# Side-chain changes in a nanobody designed against RelE

The chosen site on RelE, a bacterial addiction module toxin, posed a mixed chemical problem. It combined a β-strand offering backbone hydrogen bonds with helices on which nonpolar side chains lay beside charged ones. A binder had to cover the nonpolar surface without leaving polar groups buried and unpaired.

Target sequence: MNRNISISKSADRFLSRVPRKHAAQIAKKIVALLEDPRPEDSISMKGSVFFRVDSGEYRIVYRFDNSTVFVSVIGKRNDGDVYRKAKRVE

Starting nanobody (VHH): QVQLVESGGGVVQPGRSLRLSCAASGSYVFMLVMGWYRQAPGKQRELVASIDSIDGSTNYADSVKGRFTISRDNSKNTMYLQMNSLKPEDTAVYYCYADLVSRGPDGRSHRYDYWGQGTQVTVSS

Predicted structure:
Amino acid sequence: MNRNISISKSADRFLSRVPRKHAAQIAKKIVALLEDPRPEDSISMKGSVFFRVDSGEYRIVYRFDNSTVFVSVIGKRNDGDVYRKAKRVE
Amino acid sequence: QVQLVESGGGVVQPGRSLRLSCAASGSYVFMLVMGWYRQAPGKQRELVASIDSIDGSTNYADSVKGRFTISRDNSKNTMYLQMNSLKPEDTAVYYCYADLVSRGPDGRSHRYDYWGQGTQVTVSS
Repeated sequence: MNRNISISKSADRFLSRVPRKHAAQIAKKIVALLEDPRPEDSISMKGSVFFRVDSGEYRIVYRFDNSTVFVSVIGKRNDGDVYRKAKRVE
Repeated sequence: QVQLVESGGGVVQPGRSLRLSCAASGSYVFMLVMGWYRQAPGKQRELVASIDSIDGSTNYADSVKGRFTISRDNSKNTMYLQMNSLKPEDTAVYYCYADLVSRGPDGRSHRYDYWGQGTQVTVSS
């Protein structure tokens, strides 16, 4: 538990709208990023500072520095809007 | 804002039991850790027990292992500390603690620590 966390307003809102079990699943994935922000399933998003990881049917778009993980967008994995939303939150 | 309210403290004889409760109220995104700390007169505040809200794993101070049990009620946003076989050395103010993510003034959600007001536990003949 080395890093702090910052969650965008849009990601917060998305979490409030999904089933509780799915929100807990997503939260578990986010917490794992505090220990290791580049797990093996993390993918760098070309042309940006963002990375992504998936939790079941959900995708988490984030960036980080030495002290903090910044969650920009959470959405469904196959939703093209996730990437557009991440750029606007930036 | 989040508030933590403890209850269940009191005066008991050695060897008896008490159950502490901590109710969390207010708005938050998710809970990371909840726990109990205690502070006896003239001593530093020390961790007694904690529970990871995501995976349910627990941690206990050596001095309370086998005697105290931390648990959560998923439906009520409430944490408990069952304290069995109490000893005079357990006398302290017990504080509920939470590490959680909630909305801050900048509109983003951040990690914050919250503390309860404390409840006195006294173990005396």

All structures and binding changes came from a prediction model's assessment of each interface, and none was measured. Numbering is sequential along each chain and follows no antibody scheme. Every change was made in the binder, and each mutant was built on and compared with the best design so far, called the reference.

## p.Arg108Ala

In terms of predicted binding, p.Arg108Ala was a step backward from the reference, here the starting design. Arg108 in CDR3 had hydrogen-bonded to target Ser6 and packed against target Ile7 and Ser8. The mutant could not be placed confidently on the target, probably because a methyl group has neither the reach nor the hydrogen-bond donors of arginine. Arg108 was retained.

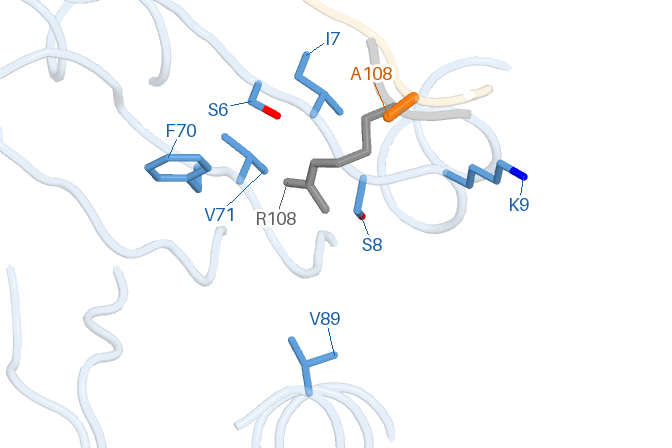
The p.Arg108Ala change near target Ser6, Ile7 and Ser8, with the old side chain in gray, the new one in orange and target residues in blue. Dashes in these pictures mark polar contacts in a single prediction; the discussion ignores those that don't recur across predictions.

## p.Val29His, p.Ser109Trp and p.Arg111Trp

Given p.Val29His, p.Ser109Trp and p.Arg111Trp, the mutant was expected to fall far short of the reference in binding. Val29 in CDR1 had only grazed target Asp12 and Leu15. In CDR3, Ser109 had paired with the backbone of target Ile7 and hydrogen-bonded to target Asp12, while Arg111 had bonded to the backbone of target Arg3. No reliable pose emerged. The rings may have crowded the interface, but their effects were not separated, and all were discarded.

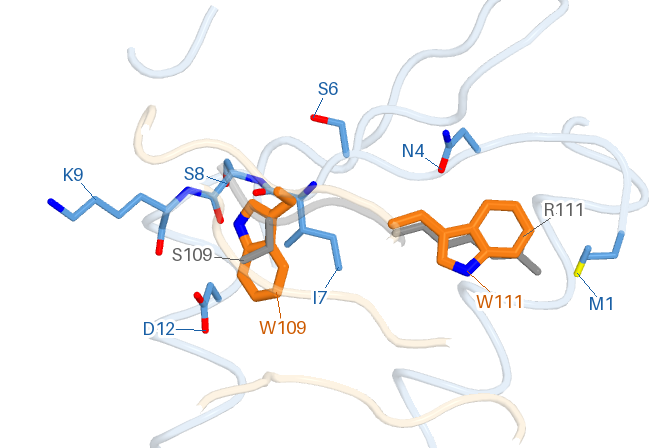
The p.Arg111Trp and p.Ser109Trp changes laid onto the earlier design's pose, near target Asn4, Ile7 and Asp12.

## p.Val29Thr, p.Leu32Ile and p.Arg111Lys

What p.Val29Thr, p.Leu32Ile and p.Arg111Lys did to predicted binding was improve it. Threonine, similar in shape to valine but carrying a hydroxyl, packed against target Asp12 and hydrogen-bonded to it. Also in CDR1, Ile32 rested on target Val31, which leucine had only brushed. Lys111 gave up the bond to target Arg3 and lightly touched target Ile5 and Leu34, while binder Ile54 gained contact with target Ala27. The closer CDR1 fit plausibly helped, although no change could be credited alone. This mutant became the reference.

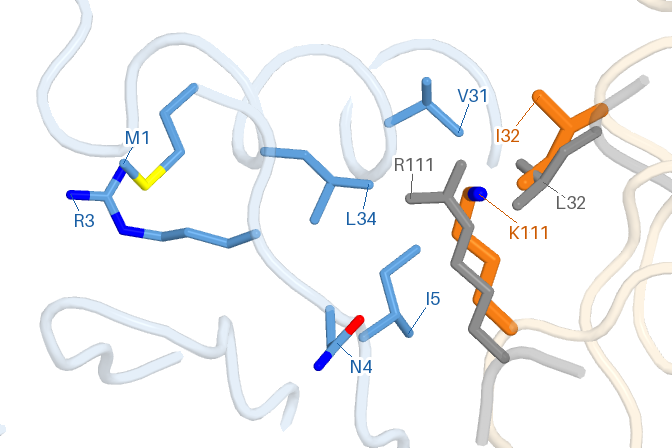
The p.Arg111Lys and p.Leu32Ile changes near target Arg3, Ile5, Val31 and Leu34.

## p.Phe30Tyr, p.Ile54Pro and p.Ser109Leu

The computed outcome of p.Phe30Tyr, p.Ile54Pro and p.Ser109Leu was a loss of binding. Phe30 in CDR1 had covered target Ile7, Leu15, Ala27 and Val31, whereas the more polar tyrosine lay against target Ala23 and Ala27. In CDR2, Pro54 kept contact with target Lys28 but traded target Ala27 for Ala24 and Gln25. Leu109 packed on target Ile7 and Asp12 without serine's hydrogen bonds.

The pose shifted, and binder Thr29 lost target Asp12. New contacts, including a salt bridge from binder Asp52 to target Lys28, apparently did not compensate. The reference stood.

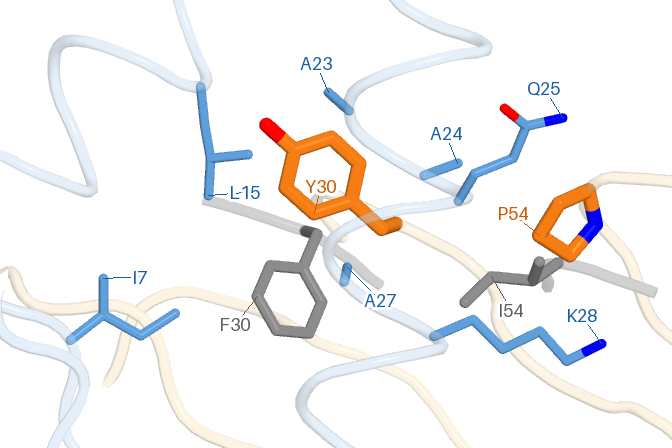
The p.Phe30Tyr and p.Ile54Pro changes near target Ile7, Leu15, Ala23, Ala24, Ala27 and Lys28.

## p.Ile54Leu

When p.Ile54Leu was made, predicted binding went up. Leucine preserved isoleucine's packing on target Ala27 and Lys28 and also reached target Ala24, while neighboring binder Asp55 gained packing on target Lys28. Moving the side-chain branch one carbon outward probably gave a better fit to this helix. The change was carried into the reference.

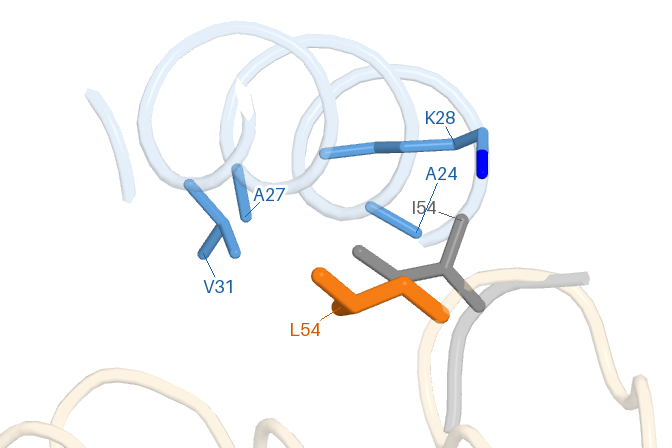
The p.Ile54Leu change near target Ala24, Ala27, Lys28 and Val31.

## p.Thr29Ile, p.Arg108Leu and p.Ser109Ala

For predicted binding, the combination of p.Thr29Ile, p.Arg108Leu and p.Ser109Ala was a step back. Ile29 and Ala109 lacked the hydroxyls that had bonded to target Asp12, although Ala109 still paired with the backbone of target Ile7. Leu108 packed on target Lys9 in place of arginine's bonds to the side chain and backbone of target Ser6. Binder Lys111 gained a backbone bond to target Asn4, but nonpolar groups seemed a poor exchange for the lost donors. None of the changes was kept.

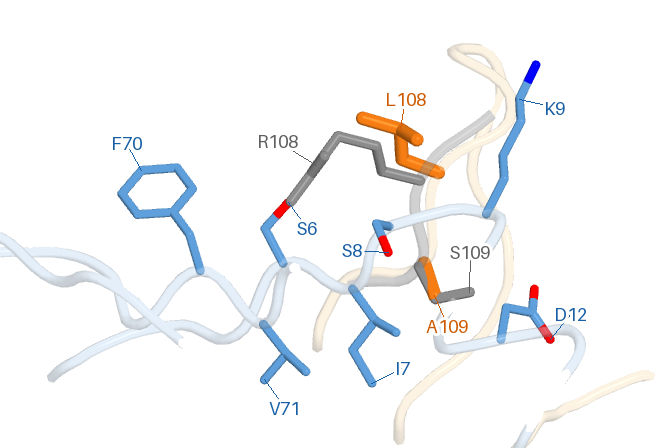
The p.Arg108Leu and p.Ser109Ala changes near target Ser6, Ile7, Lys9 and Asp12.

## p.Gly107Asp and p.His110Trp

With p.Gly107Asp and p.His110Trp, both in CDR3, the mutant was expected to bind far less well than the reference. Gly107 had made only glancing contact with target Lys9, whereas His110 had hydrogen-bonded to the backbone of target Ile5 and packed on target Ser6. The mutant's placement was uncertain. Either the loss of glycine's flexibility or the bulk of tryptophan could have disturbed the loop, and both changes were dropped.

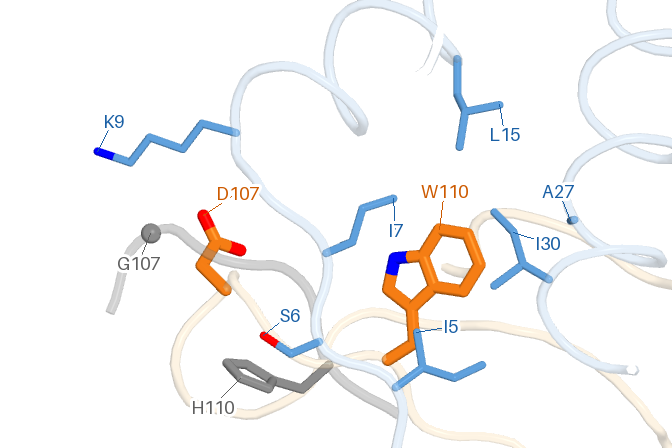
The p.His110Trp and p.Gly107Asp changes near target Ile5, Ser6, Ile7 and Lys9.

## p.Asp55Phe

What p.Asp55Phe did to modelled binding was essentially nothing. Asp55 in CDR2 had both packed against target Lys28 and formed a salt bridge with it, and phenylalanine kept only the packing. Binder Leu54 exchanged target Ala24 for Val31, and binder Phe30 lost target Leu15. The salt bridge thus appeared replaceable, perhaps because a ring can lie along lysine's hydrocarbon stem. The reference kept Asp55.

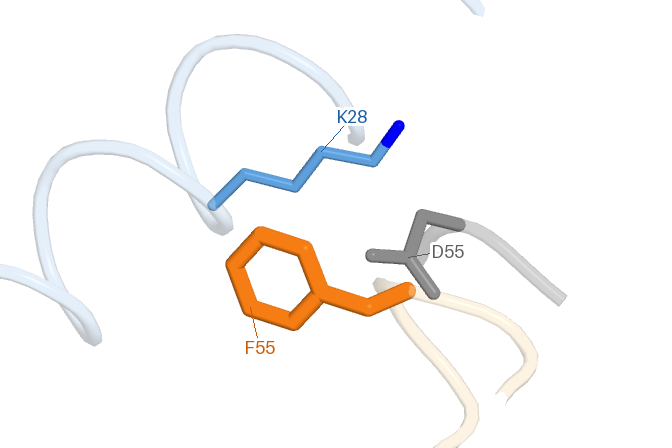
The p.Asp55Phe change beside target Lys28.

## p.Arg108Pro

The predicted outcome of p.Arg108Pro was a large loss of binding. Arginine's bonds to target Ser6 disappeared and the pose shifted. Pro108 now made a backbone bond with target Ile7 and packed on target Ile7 and Asp12, while binder Ser109 lost its bonds to both. Binder His110 paired with the backbone of target Ile5. Proline, rigid and without a donor, apparently forced a less favorable alignment along the strand, and was not adopted.

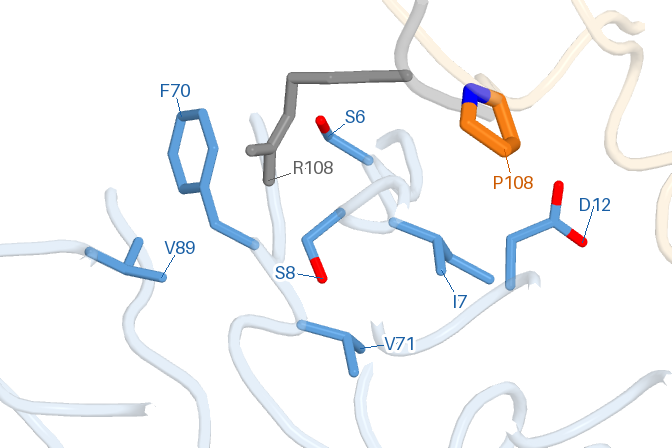
The p.Arg108Pro change near target Ser6, Ile7, Ser8 and Asp12.

## p.Ser53Ala, p.Arg108Tyr and p.His110Tyr

When p.Ser53Ala, p.Arg108Tyr and p.His110Tyr were made, predicted binding went down sharply. Ser53 in CDR2 had no consistent target contact, but Arg108 and His110 had both engaged the strand at target Ile5 to Ser8. No dependable pose was obtained. Tyrosines may have been unable to reproduce that hydrogen-bond geometry, although a contribution from Ala53 could not be excluded. The reference was unchanged.

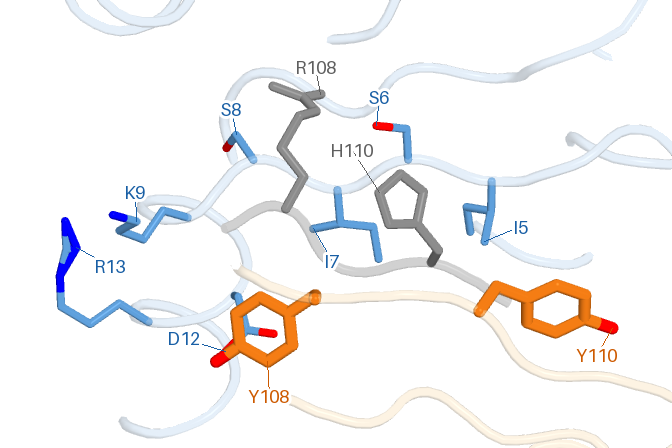
The p.Arg108Tyr and p.His110Tyr changes laid onto the earlier design's pose, near target Ile5, Ser6, Ile7 and Ser8.

## p.Ile32Tyr and p.Arg108Lys

In terms of computed binding, p.Ile32Tyr with p.Arg108Lys was a long step backward. Tyr32 still packed on target Val31, but Lys108 only skimmed target Ser6 through Lys9, without arginine's hydrogen bonds. Binder His110 also lost its bond to target Ile5, and binder Phe30 its contact with target Leu15. Positive charge alone seemed unable to replace the flat guanidinium group, though the larger Tyr32 may have shared responsibility. Neither change was retained.

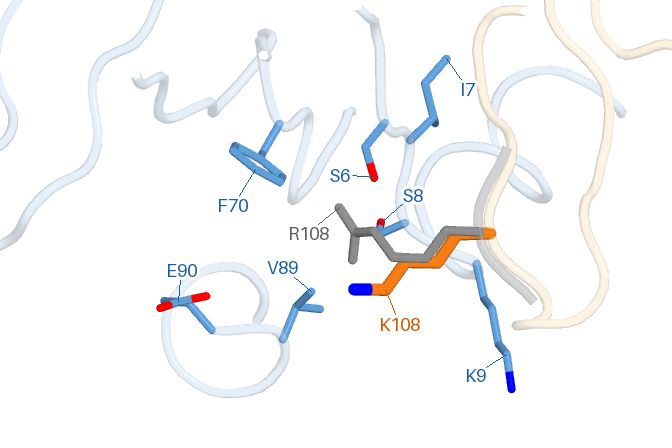
The p.Arg108Lys change near target Ser6, Ile7, Ser8 and Lys9.

## p.Arg103Lys and p.Gly107Pro

Given p.Arg103Lys and p.Gly107Pro in CDR3, the mutant was expected to fall short of the reference in binding. Lys103 preserved arginine's salt bridge with target Asp12, and Pro107, like glycine, only brushed target Lys9. Binder Leu54 lost target Ala24, but that had also happened without penalty in the p.Asp55Phe mutant. The contacts therefore did not explain the result, and the reference stood.

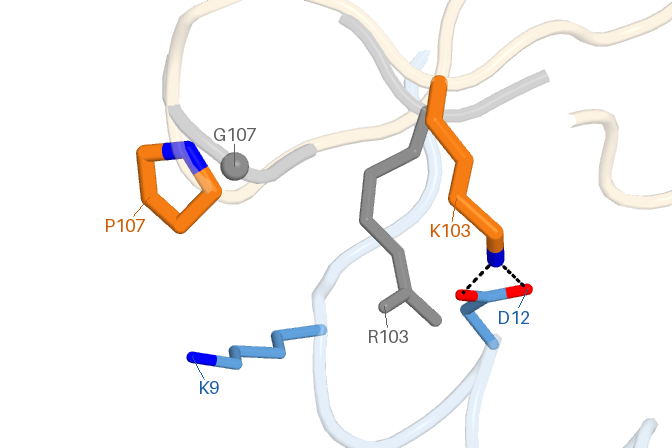
The p.Arg103Lys and p.Gly107Pro changes near target Lys9 and Asp12.

## p.Thr29Val, p.Phe30Met and p.Arg103Trp

What p.Thr29Val, p.Phe30Met and p.Arg103Trp did to predicted binding was reduce it greatly. They removed a hydroxyl and a positive charge that had engaged target Asp12, and put a flexible chain in place of the ring covering target Ile7, Leu15, Ala27 and Val31. The mutant had no convincing pose. Polar and nonpolar anchoring may both have suffered, and the set was discarded.

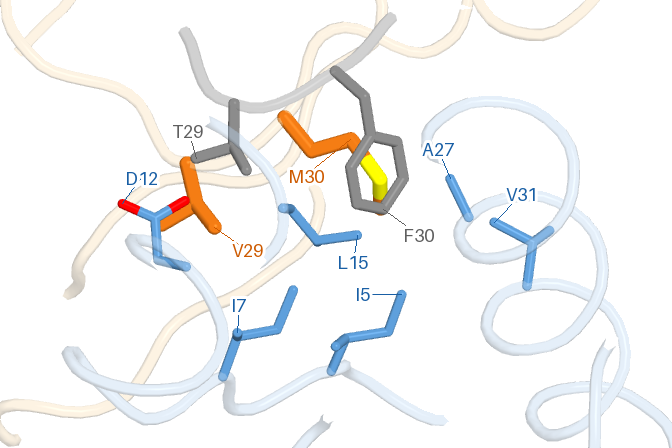
The p.Phe30Met and p.Thr29Val changes near target Ile7, Asp12, Leu15, Ala27 and Val31.

## p.His110Glu and p.Lys111Tyr

The modelled outcome of p.His110Glu and p.Lys111Tyr was a large loss of binding. His110 had bonded to the backbone of target Ile5, and Lys111 had packed on target Ile5 and Leu34 in this reference. The new arrangement could not be established confidently. A glutamate carboxylate cannot donate a hydrogen bond as histidine can, and tyrosine may have fitted poorly, but neither was tested alone or carried forward.

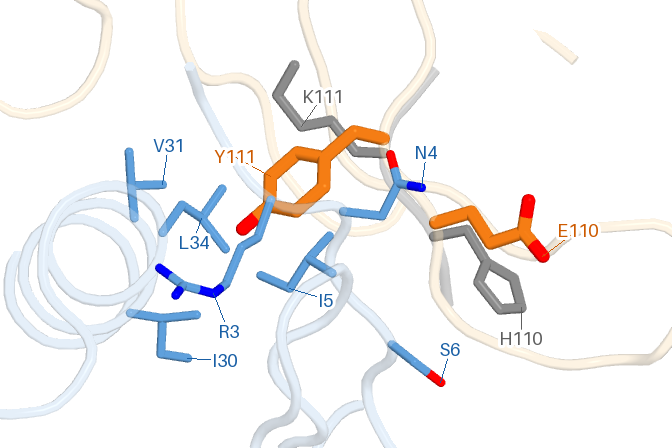
The p.Lys111Tyr and p.His110Glu changes laid onto the earlier design's pose, near target Ile5, Ser6 and Leu34.

## p.Ile32Leu, p.Gly107Ser and p.Ser109Thr

With p.Ile32Leu, p.Gly107Ser and p.Ser109Thr, predicted binding went down steeply. The original residues had contacted target Val31, Lys9, and Ile7 and Asp12, respectively, and the mutant yielded no trustworthy pose. Leu32 had been accommodated in the starting design, so suspicion fell on CDR3, where even an added methyl or the loss of glycine might have strained the loop. The reference was kept.

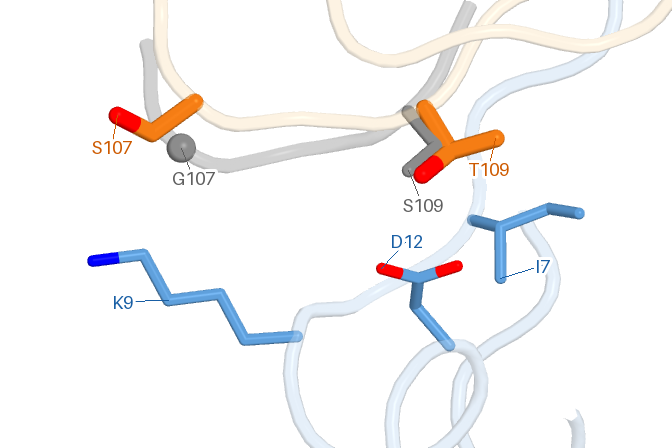
The p.Ser109Thr and p.Gly107Ser changes near target Ile7, Lys9 and Asp12.

## p.Asp99Thr and p.Asp113Ser

In terms of predicted binding, p.Asp99Thr with p.Asp113Ser was an improvement over the reference. Neither CDR3 position touched the target consistently, before or after. Binder Lys111 gained a hydrogen bond to the backbone of target Arg3, while binder Leu54 lost target Ala24. Removing the carboxylates may have altered the loop's conformation or freed Lys111, but direct contacts offered no explanation. This mutant became the reference.

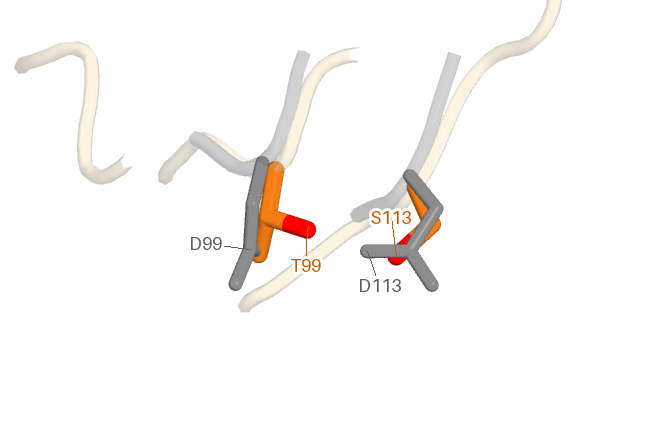
The p.Asp99Thr and p.Asp113Ser changes, with no target residue close enough to be drawn.

## p.Thr29His

Given p.Thr29His, the mutant was expected to fall far short of the reference in binding. Histidine kept threonine's hydrogen bond and packing with target Asp12. However, binder Phe30 lost target Leu15 and Val31, and binder Asp55 lost its packing on target Lys28. The larger ring probably satisfied the aspartate at the expense of the surrounding fit. Thr29 was retained.

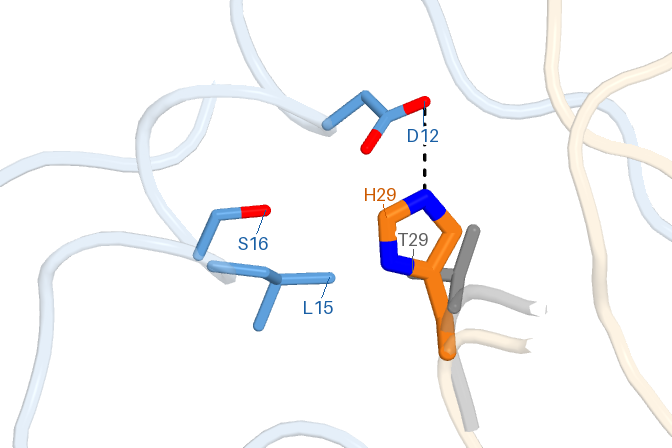
The p.Thr29His change near target Asp12, Leu15 and Ser16.

## The resulting design

The best design carried p.Val29Thr, p.Leu32Ile, p.Ile54Leu, p.Asp99Thr, p.Arg111Lys and p.Asp113Ser. It was predicted to bind far better than the starting nanobody, and its interface was modelled with confidence.

Final sequence: QVQLVESGGGVVQPGRSLRLSCAASGSYTFMIVMGWYRQAPGKQRELVASIDSLDGSTNYADSVKGRFTISRDNSKNTMYLQMNSLKPEDTAVYYCYATLVSRGPDGRSHKYSYWGQGTQVTVSS

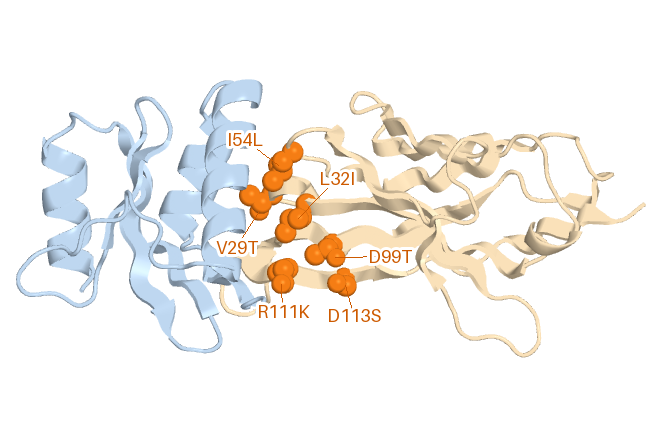
The whole final complex, with the target in pale blue, the binder in pale orange and side chains that differ from the start as orange spheres.

## What the predictions favored at this site

Along the target strand, the predictions favored precisely placed CDR3 hydrogen bonds: binder Arg108 to target Ser6, Ser109 to target Ile7, His110 to target Ile5 and Lys111 to target Arg3. Every mutant that replaced Arg108 fared worse. So did those replacing Gly107, Ser109 or His110, although these positions were never changed alone.

At target Asp12, they favored compact hydroxyl side chains at binder positions 29 and 109, together with the salt bridge from Arg103. On the nonpolar helical surface, the preferred binder residues were aromatic Phe30 and aliphatic Ile32 and Leu54. Position 55 accepted either a carboxylate or a ring against target Lys28, and neutral residues at 99 and 113 were favored as a pair.

The changes to avoid, on these predictions, were proline or new bulky rings in the strand-facing part of CDR3, nonpolar replacements for the partners of target Asp12, and histidine at binder position 29.